The target was a small CPxCG-related zinc finger protein from Halobacteriales. Its binding site combined helical surfaces with adjoining loops and mixed acidic side chains with hydrophobic ones.

Target sequence: MDCATCGGDTLLVSAPDLGAYLPGEPETVSVCRSCLSVAPAETEPTDDRTAVAALSTGLPDDPDTALALALFVTLCESLALYRSEIEVLVERIERAGVDPLSALDYLQEDPALDLALDVERRRHQLVQLLD

The binder was a nanobody, numbered here sequentially along its chain, and it began as: QVQLVESGGGSVQAGGSLRLSCAASGVTLSNYITGWFRQAPGKQREFVAAIGSSLGRAYYADSVKGRFTITRDNAKNTMYLQMDSLKPEDTAVYYCNAKSGYTKGEYYNYWGQGTQVTVSS

Co-folded model of the target and the binder:
């Protein structure tokens, strides 16, 4: 299926624990191979969650943390709208041992990805908003 | 060679206070997600508090919110846990922890030896 954000190919993975952050509390999500956008999906998962972690060397090996980070990138396009969800994701990511700001920097530099997120601008906004 | 050394544990009566310290060598704590865990006899080790790396945000278990405060002094490479309004339920061995798993293929998860905290009624 094509990504609604950038038109790239997507992975379809089981992610019932992300339901609180997405409309309709989905059990399956799509993750874009190119821009990492996460969206609800109504179909059965076709991909193993480890495939998400493999999309970039800038993603941690743990599939749960890699998915949380992809959702974090997605929600950062609308920081003010998703502030509380972003705060919960930041705590989850940090408690798994990943610094979210460093992760954004690494993902921006990965030539396998083409993020829709303006990482430089959003990085500054995140520091100000979450301070 | 990485070392995390806890100090400041001891015995206090309920309602009392203690301040734990975790001095680090061989690592720079501000590059890690750092925190405290505890283990009471017969129970699993549980999360107490943590400080994020670059954002520096503090997180607390619900059972300690409002009573415990975690801080990090980057100049001294030392982390602290101020424990106020202590309860007998806080009795445990407290462990300092520093972890980083961001670099692909490299995962660091360091623990101290633990310091005993005993809170009597």
């Amino acid at each position: 299926m094509d990504c609604a954000t950038c038109g790239g190919d997507t992975l379809l993975v089981s992610a019932p624990d992300l339901g609180a952050y997405l409309p309709g509390e989905p059990e399956t999500v799509s993750v874009c191979r190119s821009c990492l956008s996460v969206a609800p999906a109504e179909t059965e998962p076709t991909d193993d969650r480890t495939a998400v972690a493999a999309l970039s060397t800038g993603l941690p090996d743990d599939p749960d943390t890699a998915l949380a980070l992809a959702l974090f990138v997605t929600l950062c396009e609308s920081l003010a709208l998703y502030r509380s969800e972003i705060e919960v994701l930041v705590e989850r990511i940090e408690r798994a041992g990943v610094d979210p700001l460093s992760a954004l920097d690494y993902l921006q530099e990965d030539p396998a990805l083409d993020l829709a997120l303006d990482v430089e601008r959003r990085r500054h906004q995140l520091v100000q908003l979450l301070d | 060679q990485v070392q995390l050394v806890e100090s400041g544990g001891g015995s206090v009566q309920a309602g009392g206070s203690l301040r734990l310290s975790c001095a680090a060598s061989g690592v720079t704590l501000s590059n890690y997600i750092t925190g405290w865990f505890r283990q009471a006899p017969g129970k699993q080790r549980e999360f107490v508090a943590a400080i994020g790396s670059s954002l520096g945000r503090a997180y607390y278990a619900d059972s300690v919110k409002g009573r415990f405060t975690i801080t990090r002094d980057n100049a001294k490479n030392t982390m602290y846990l101020q424990m106020d309004s202590l309860k007998p339920e806080d009795t445990a061995v407290y462990y300092c922890n520093a972890k980083s798993g961001y670099t692909k293929g490299e995962y660091y998860n360091y623990w101290g030896q633990g310091t005993q905290v005993t809170v009597s009624s």

All structures and outcomes below were computed, and none was measured in the laboratory. Each variant was built on the parent sequence, meaning the best design up to that point, and compared with it.

The first variant changed S to W at position 53 in CDR2 and K to G at position 99 in CDR3. The S53 backbone had hydrogen-bonded to target E94, and K99 had rested against target G97. In silico, the pair lowered predicted affinity sharply, and no reliable binding mode emerged. Either the added bulk or the lost lysine packing could have been responsible.

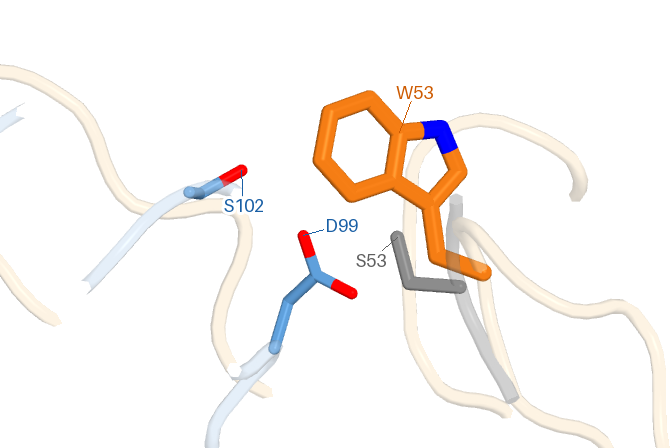
S to W at position 53 near target D99 and S102, with the old side chain gray, the new one orange and target residues blue. In every panel, a dashed line is a polar contact in that particular model; the text goes by what most predictions agree on, which may be fewer bonds.

Next came S to G at position 100 and Y to E at position 102, both in CDR3. S100 had grazed target G97, while Y102 had leaned on target V98. Predicted affinity went down. The glutamate only brushed target Y106, and backbone hydrogen bonds from binder S54 to target D99 and binder G101 to target G97 disappeared. A carboxylate was probably a poor replacement for a ring beside valine, though the glycine may also have loosened the loop.

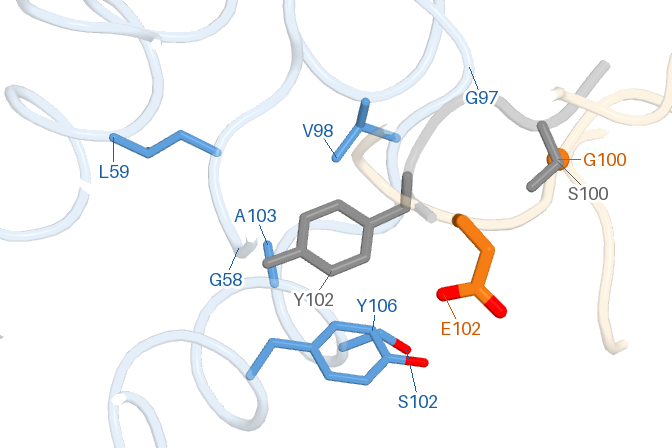
Y to E at position 102 and S to G at position 100, with target G97, V98 and Y106.

Another variant combined R to H at position 57, Y to W at position 59 and K to Y at position 104. In CDR2, R57 had paired with target E87 and hydrogen-bonded to the target's L130 backbone, while Y59 had lain against target E91 and hydrogen-bonded to E94. In CDR3, K104 had formed a salt bridge with target D61. In simulations, this variant was predicted to bind far less favorably and could not be placed with confidence. Removing positive charges facing an acidic surface was a plausible cause.

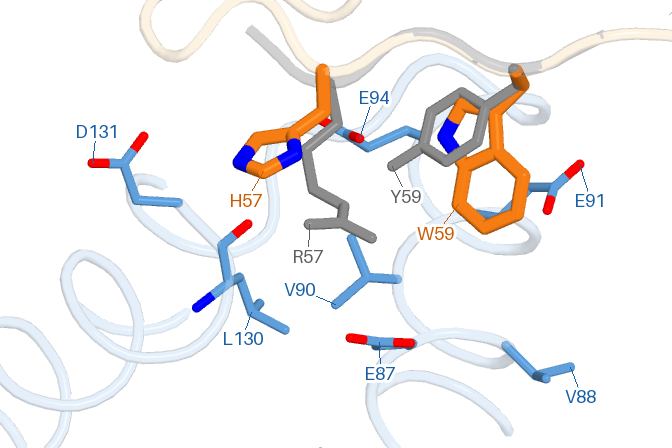
Y to W at position 59 and R to H at position 57, overlaid on the parent pose near target E87, E91 and E94.

Within CDR2, G to D at position 52 was paired with S to G at position 54. G52 had just reached target E94, and S54 had hydrogen-bonded to target D99. Computed affinity decreased steeply, leaving no dependable pose. The aspartate may have crowded or repelled that glutamate, while glycine offered no hydroxyl to target D99.

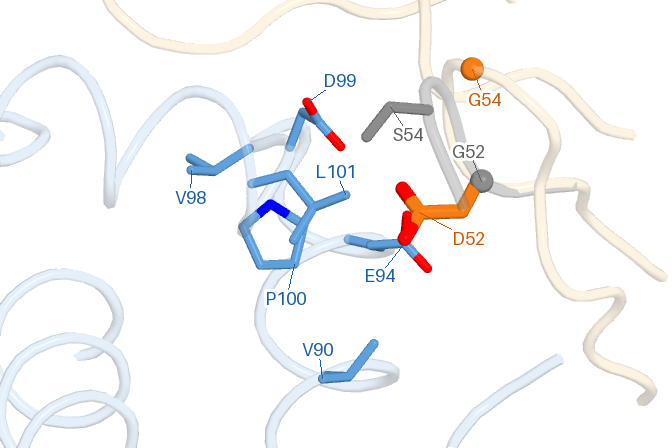
G to D at position 52 and S to G at position 54, superposed on the parent pose beside target E94 and D99.

S to T at position 54 and Y to L at position 59 altered the partners of target D99 and of target E91 and E94, respectively. Against the parent sequence, predicted binding was much weaker, and the complex was poorly defined. Threonine kept a hydroxyl but added a branch, whereas leucine had no side-chain donor for target E94. Either could have mattered.

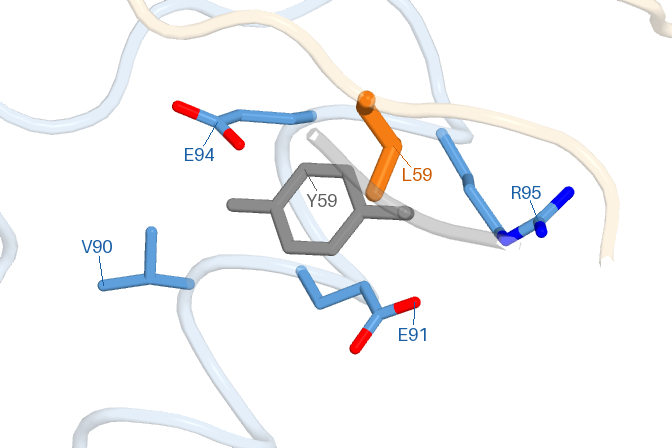
Y to L at position 59, with target V90, E91, E94 and R95.

The following variant carried K to R at position 99 and G to T at position 101. Both original residues had met target G97, the lysine by packing and the glycine backbone to backbone. This binder was predicted to bind more weakly. Yet R99 added a hydrogen bond to the target's R95 backbone, T101 reached target P60 and V98, and binder T103 met target Y106. These gains did not explain the decline.

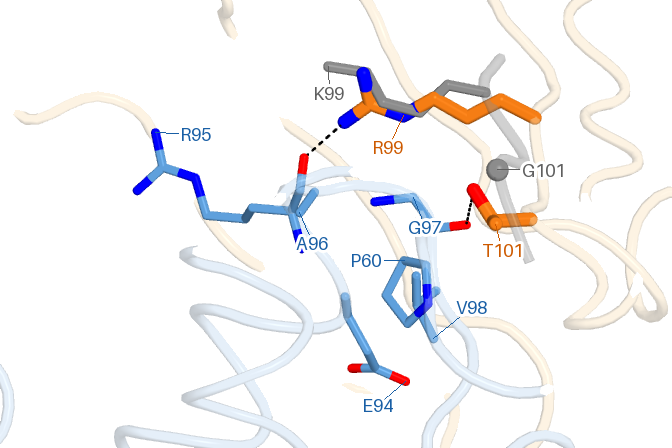
G to T at position 101 and K to R at position 99, with target P60, R95, G97 and V98.

CDR2 then received S to L at position 53, L to F at position 55 and A to T at position 58. S53 had bonded to target E94 through its backbone, L55 had touched target L101 and V127, and A58 had made no lasting contact. In silico, these mutations raised predicted affinity, and all three entered the parent sequence. F55 spread across target V90, L101, L126, V127 and L130, while L53 kept the backbone bond and added packing against target D99. T58 stayed out of contact, and binder G101 lost its bond to target G97. Fuller coverage of the hydrophobic patch was the likeliest benefit, although no mutation was tested alone.

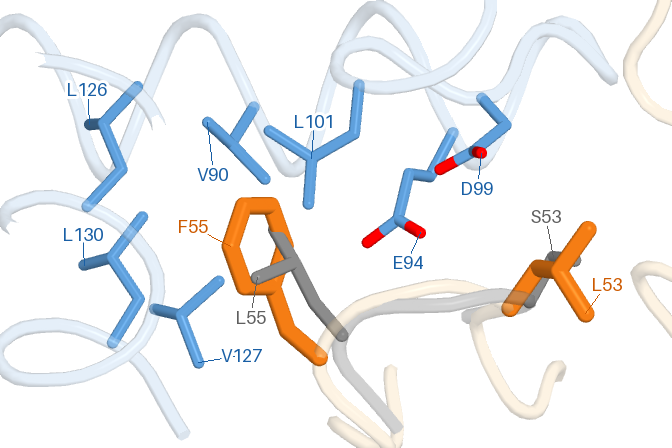
L to F at position 55 and S to L at position 53, with target V90, D99, L101, L126, V127 and L130.

On this background came L to Y at position 53, Y to L at position 59 and K to T at position 99. L53 had contacted target E94 and D99, Y59 target E91, E94 and R95, and K99 target G97. Modelled affinity fell a long way, with no convincing pose. Leucine at position 59 had now twice accompanied such a collapse, suggesting that the hydrogen bond to target E94 mattered.

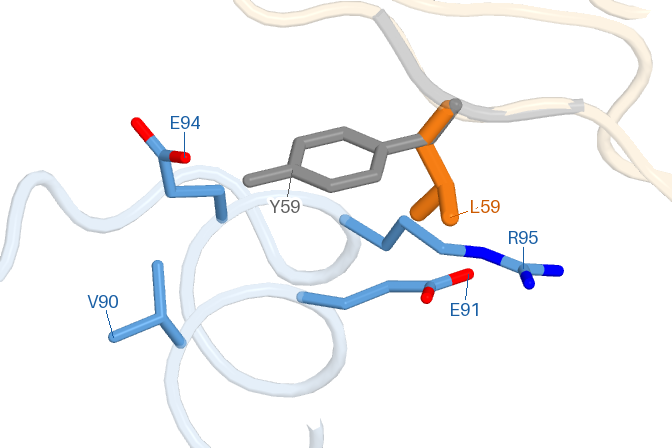
Y to L at position 59, laid onto the parent pose near target E91, E94 and R95.

Y to E at position 108 and N to D at position 109 changed CDR3 residues with no persistent target contact. In simulations, this variant was predicted to bind more favorably, so it became the parent sequence. Neither new residue engaged the target, and the contacts left the gain unexplained. An indirect effect on loop shape was possible.

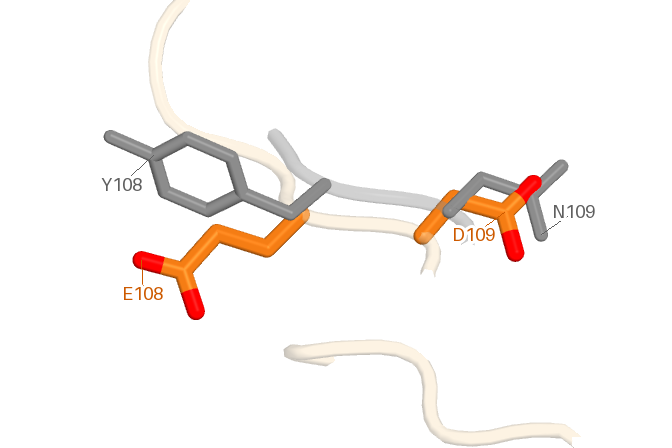
Y to E at position 108 and N to D at position 109, with no target residue near enough to draw.

F to K at position 55 came with K to S at position 104. F55 had covered the hydrophobic patch, and K104 had paired with target D61 and bonded to the target backbone at A53 and S56. Predicted affinity decreased greatly, and the binder found no settled position. Burying a charge among leucines and valines was probably costly, though the serine may have contributed.

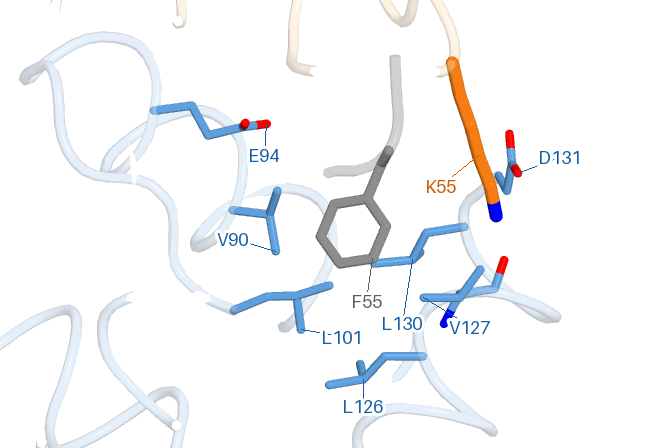
F to K at position 55, overlaid on the parent pose among target V90, L101, L126, V127 and L130.

The next mutations were S to R at position 54 and R to F at position 57. S54 had bonded to target D99 beside L101, and R57 had linked target E87 with the L130 backbone. Relative to the parent sequence, computed binding was far weaker, without a trustworthy pose. Arginine may have been too long for the serine's place, and phenylalanine could supply neither the salt bridge nor the hydrogen bond.

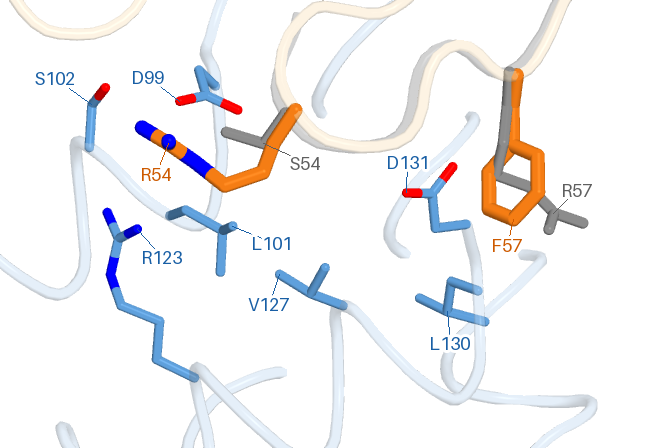
S to R at position 54 and R to F at position 57, superposed on the parent pose near target D99, L101 and L130.

In CDR3, K to G at position 99 was joined by E to D at position 106 and D back to N at position 109. K99 had lain against target G97, binder E106 had hydrogen-bonded to target Y106, and D109 had no stable partner. This binder was expected to bind much more weakly. G99 hardly reached target G97, D106 lost contact, and binder T103 gave up its bond to the target's G58 backbone. The shorter side chains apparently could not span the gap, although the reversion may also have counted.

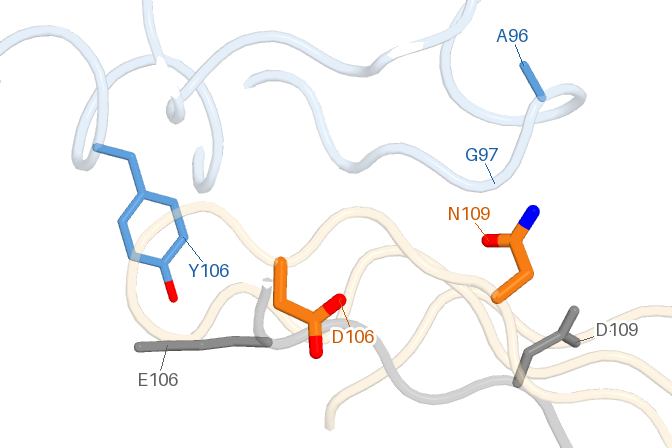
E to D at position 106 and D to N at position 109, with target A96, G97 and Y106.

G to L at position 52 and Y to P at position 59 both concerned target E94, which the glycine had skimmed and the tyrosine had hydrogen-bonded. In silico, they lowered predicted affinity severely and left the binding mode uncertain. Leucine may not have fitted, and proline both removed the donor and risked distorting the strand.

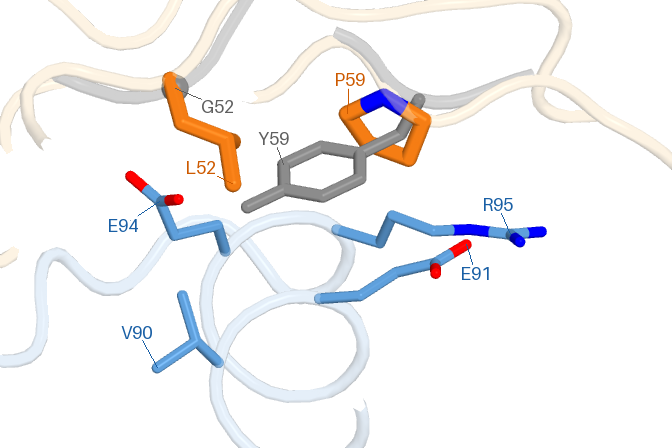
Y to P at position 59 and G to L at position 52, laid onto the parent pose near target E91, E94 and R95.

Then came F to W at position 55, on the hydrophobic patch, and T to I at position 103. T103 had sat along target G58, L59 and P60, bonding to the target backbone at T57 and G58. Under these mutations, predicted affinity went down. W55 gained target P100 and a bond to the L126 backbone but lost V127. I103 added packing on target V98 but lacked the threonine's hydrogen bonds. A poorer ring fit or the missing hydroxyl could have accounted for the loss.

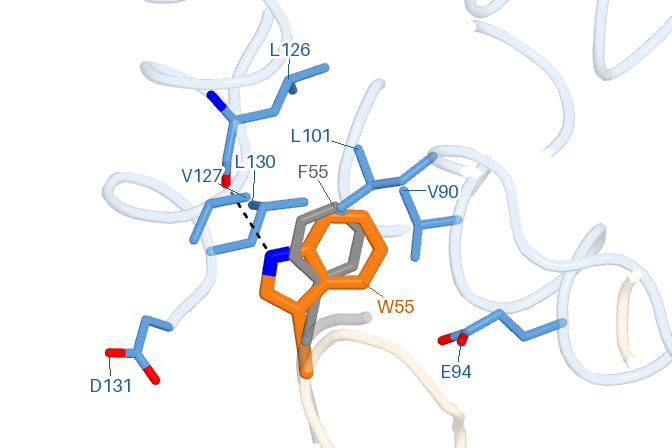
F to W at position 55, with target V90, L101, L126, V127 and L130.

F to R at position 55 was combined with G to S at position 101. The ring had occupied the hydrophobic patch, and G101 had by now bonded backbone to backbone with target D99. In simulations, the variant was predicted to bind far less favorably, with no well-defined complex. Since the larger threonine at position 101 had earlier preserved a pose, the charge at position 55 was the stronger suspect.

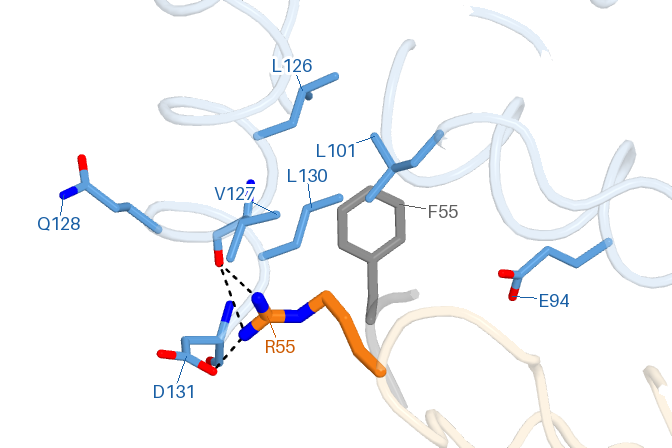
F to R at position 55, with target L101, L126, V127 and L130.

Another variant paired G to I at position 52, at the edge of target E94, with T to I at position 103, against the target loop from T57 to P60. Computed affinity decreased drastically, and no credible pose remained. I103 had previously been compatible with a defined complex, which pointed toward a lack of room at position 52.

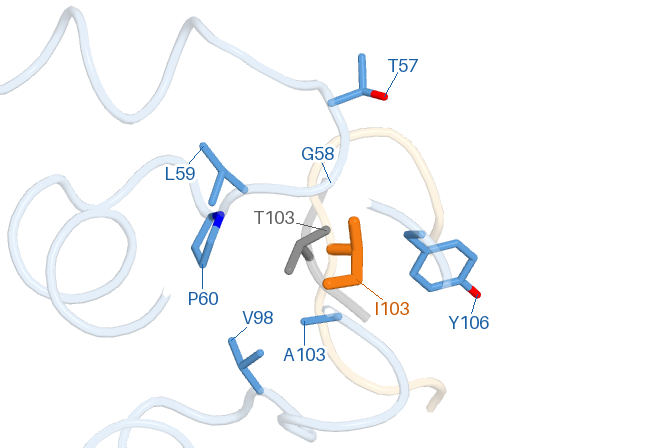
T to I at position 103, with target T57, G58, L59, P60 and V98.

L to F at position 53 was tried with Y to H at position 59. L53 had contacted target E94 and D99, and Y59 had packed along target E91, E94 and R95 while bonding to E94. Compared with the parent sequence, predicted binding was stronger, and both mutations were kept. F53 lay against target D99 without the backbone bond to E94, while H59 retained its hydrogen bond to E94. Binder F55 gained target P100, and binder K104 traded its salt bridge with target D61 for packing on Y106. The compact polar ring may have let the interface settle more closely. F53 also suggested that bulk alone had not sunk the variants with tryptophan or tyrosine there.

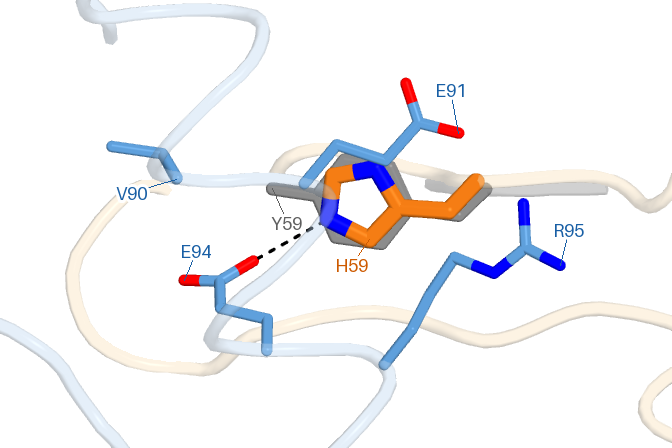
Y to H at position 59, with target V90, E91, E94 and R95.

F to V at position 55 came with K to S at position 104. F55 had spanned the patch, now including target P100, and K104 had packed against and backbone-bonded to target Y106. This binder was predicted to bind far more weakly and had no reliable pose. Valine was probably too short to cover the patch, though serine again removed the lysine's packing.

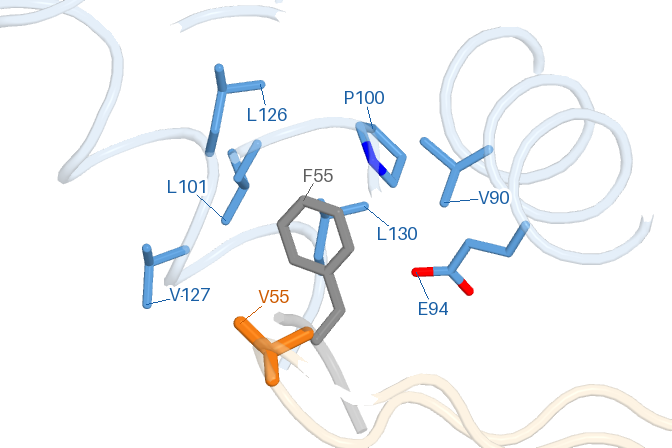
F to V at position 55, with target V90, P100, L101, L126, V127 and L130.

The best design overall carried F53, F55, T58, H59, E108 and D109. Its interface was modelled with confidence, and its predicted binding was far better than that of the starting design.

Final sequence: QVQLVESGGGSVQAGGSLRLSCAASGVTLSNYITGWFRQAPGKQREFVAAIGFSFGRTHYADSVKGRFTITRDNAKNTMYLQMDSLKPEDTAVYYCNAKSGYTKGEYEDYWGQGTQVTVSS

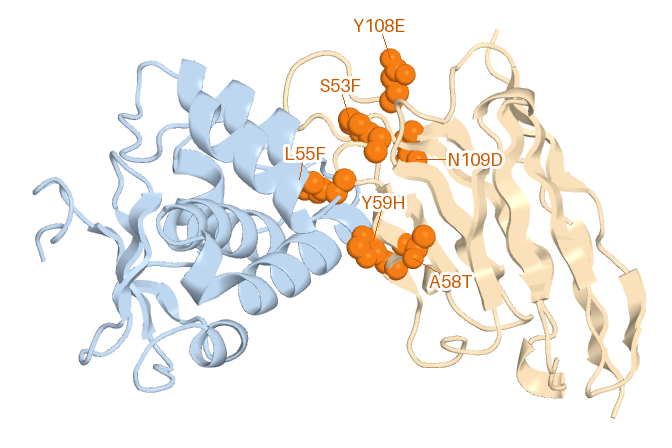
The final complex, with the target pale blue, the binder pale orange and side chains that differ from the start as orange spheres.

Taken together, the predictions favored a hydrophobic ring, phenylalanine, at binder position 55, covering target V90, P100, L101, L126, V127 and L130. Around it they favored phenylalanine at 53 and a small hydrogen-bonding serine at 54 against target D99, arginine at 57 for target E87 and the L130 backbone, and a polar ring such as histidine at 59 for target E94. Binder I33 and F47 supplied further packing, on target G97 to D99 and on R95, respectively.

In CDR3, the preferred design kept K99 against target G97, G101 against the D99 backbone, T103 bonded to the G58 backbone, and Y102 and K104 on target Y106. Acidic residues at 108 and 109 were favored for reasons the contacts did not reveal. The predictions argued against any side chain at 52, charged or small residues at 55, loss of the donor at 59, and shortening the lysines at 99 and 104. Because mutations always came in groups, each of these preferences remained an inference.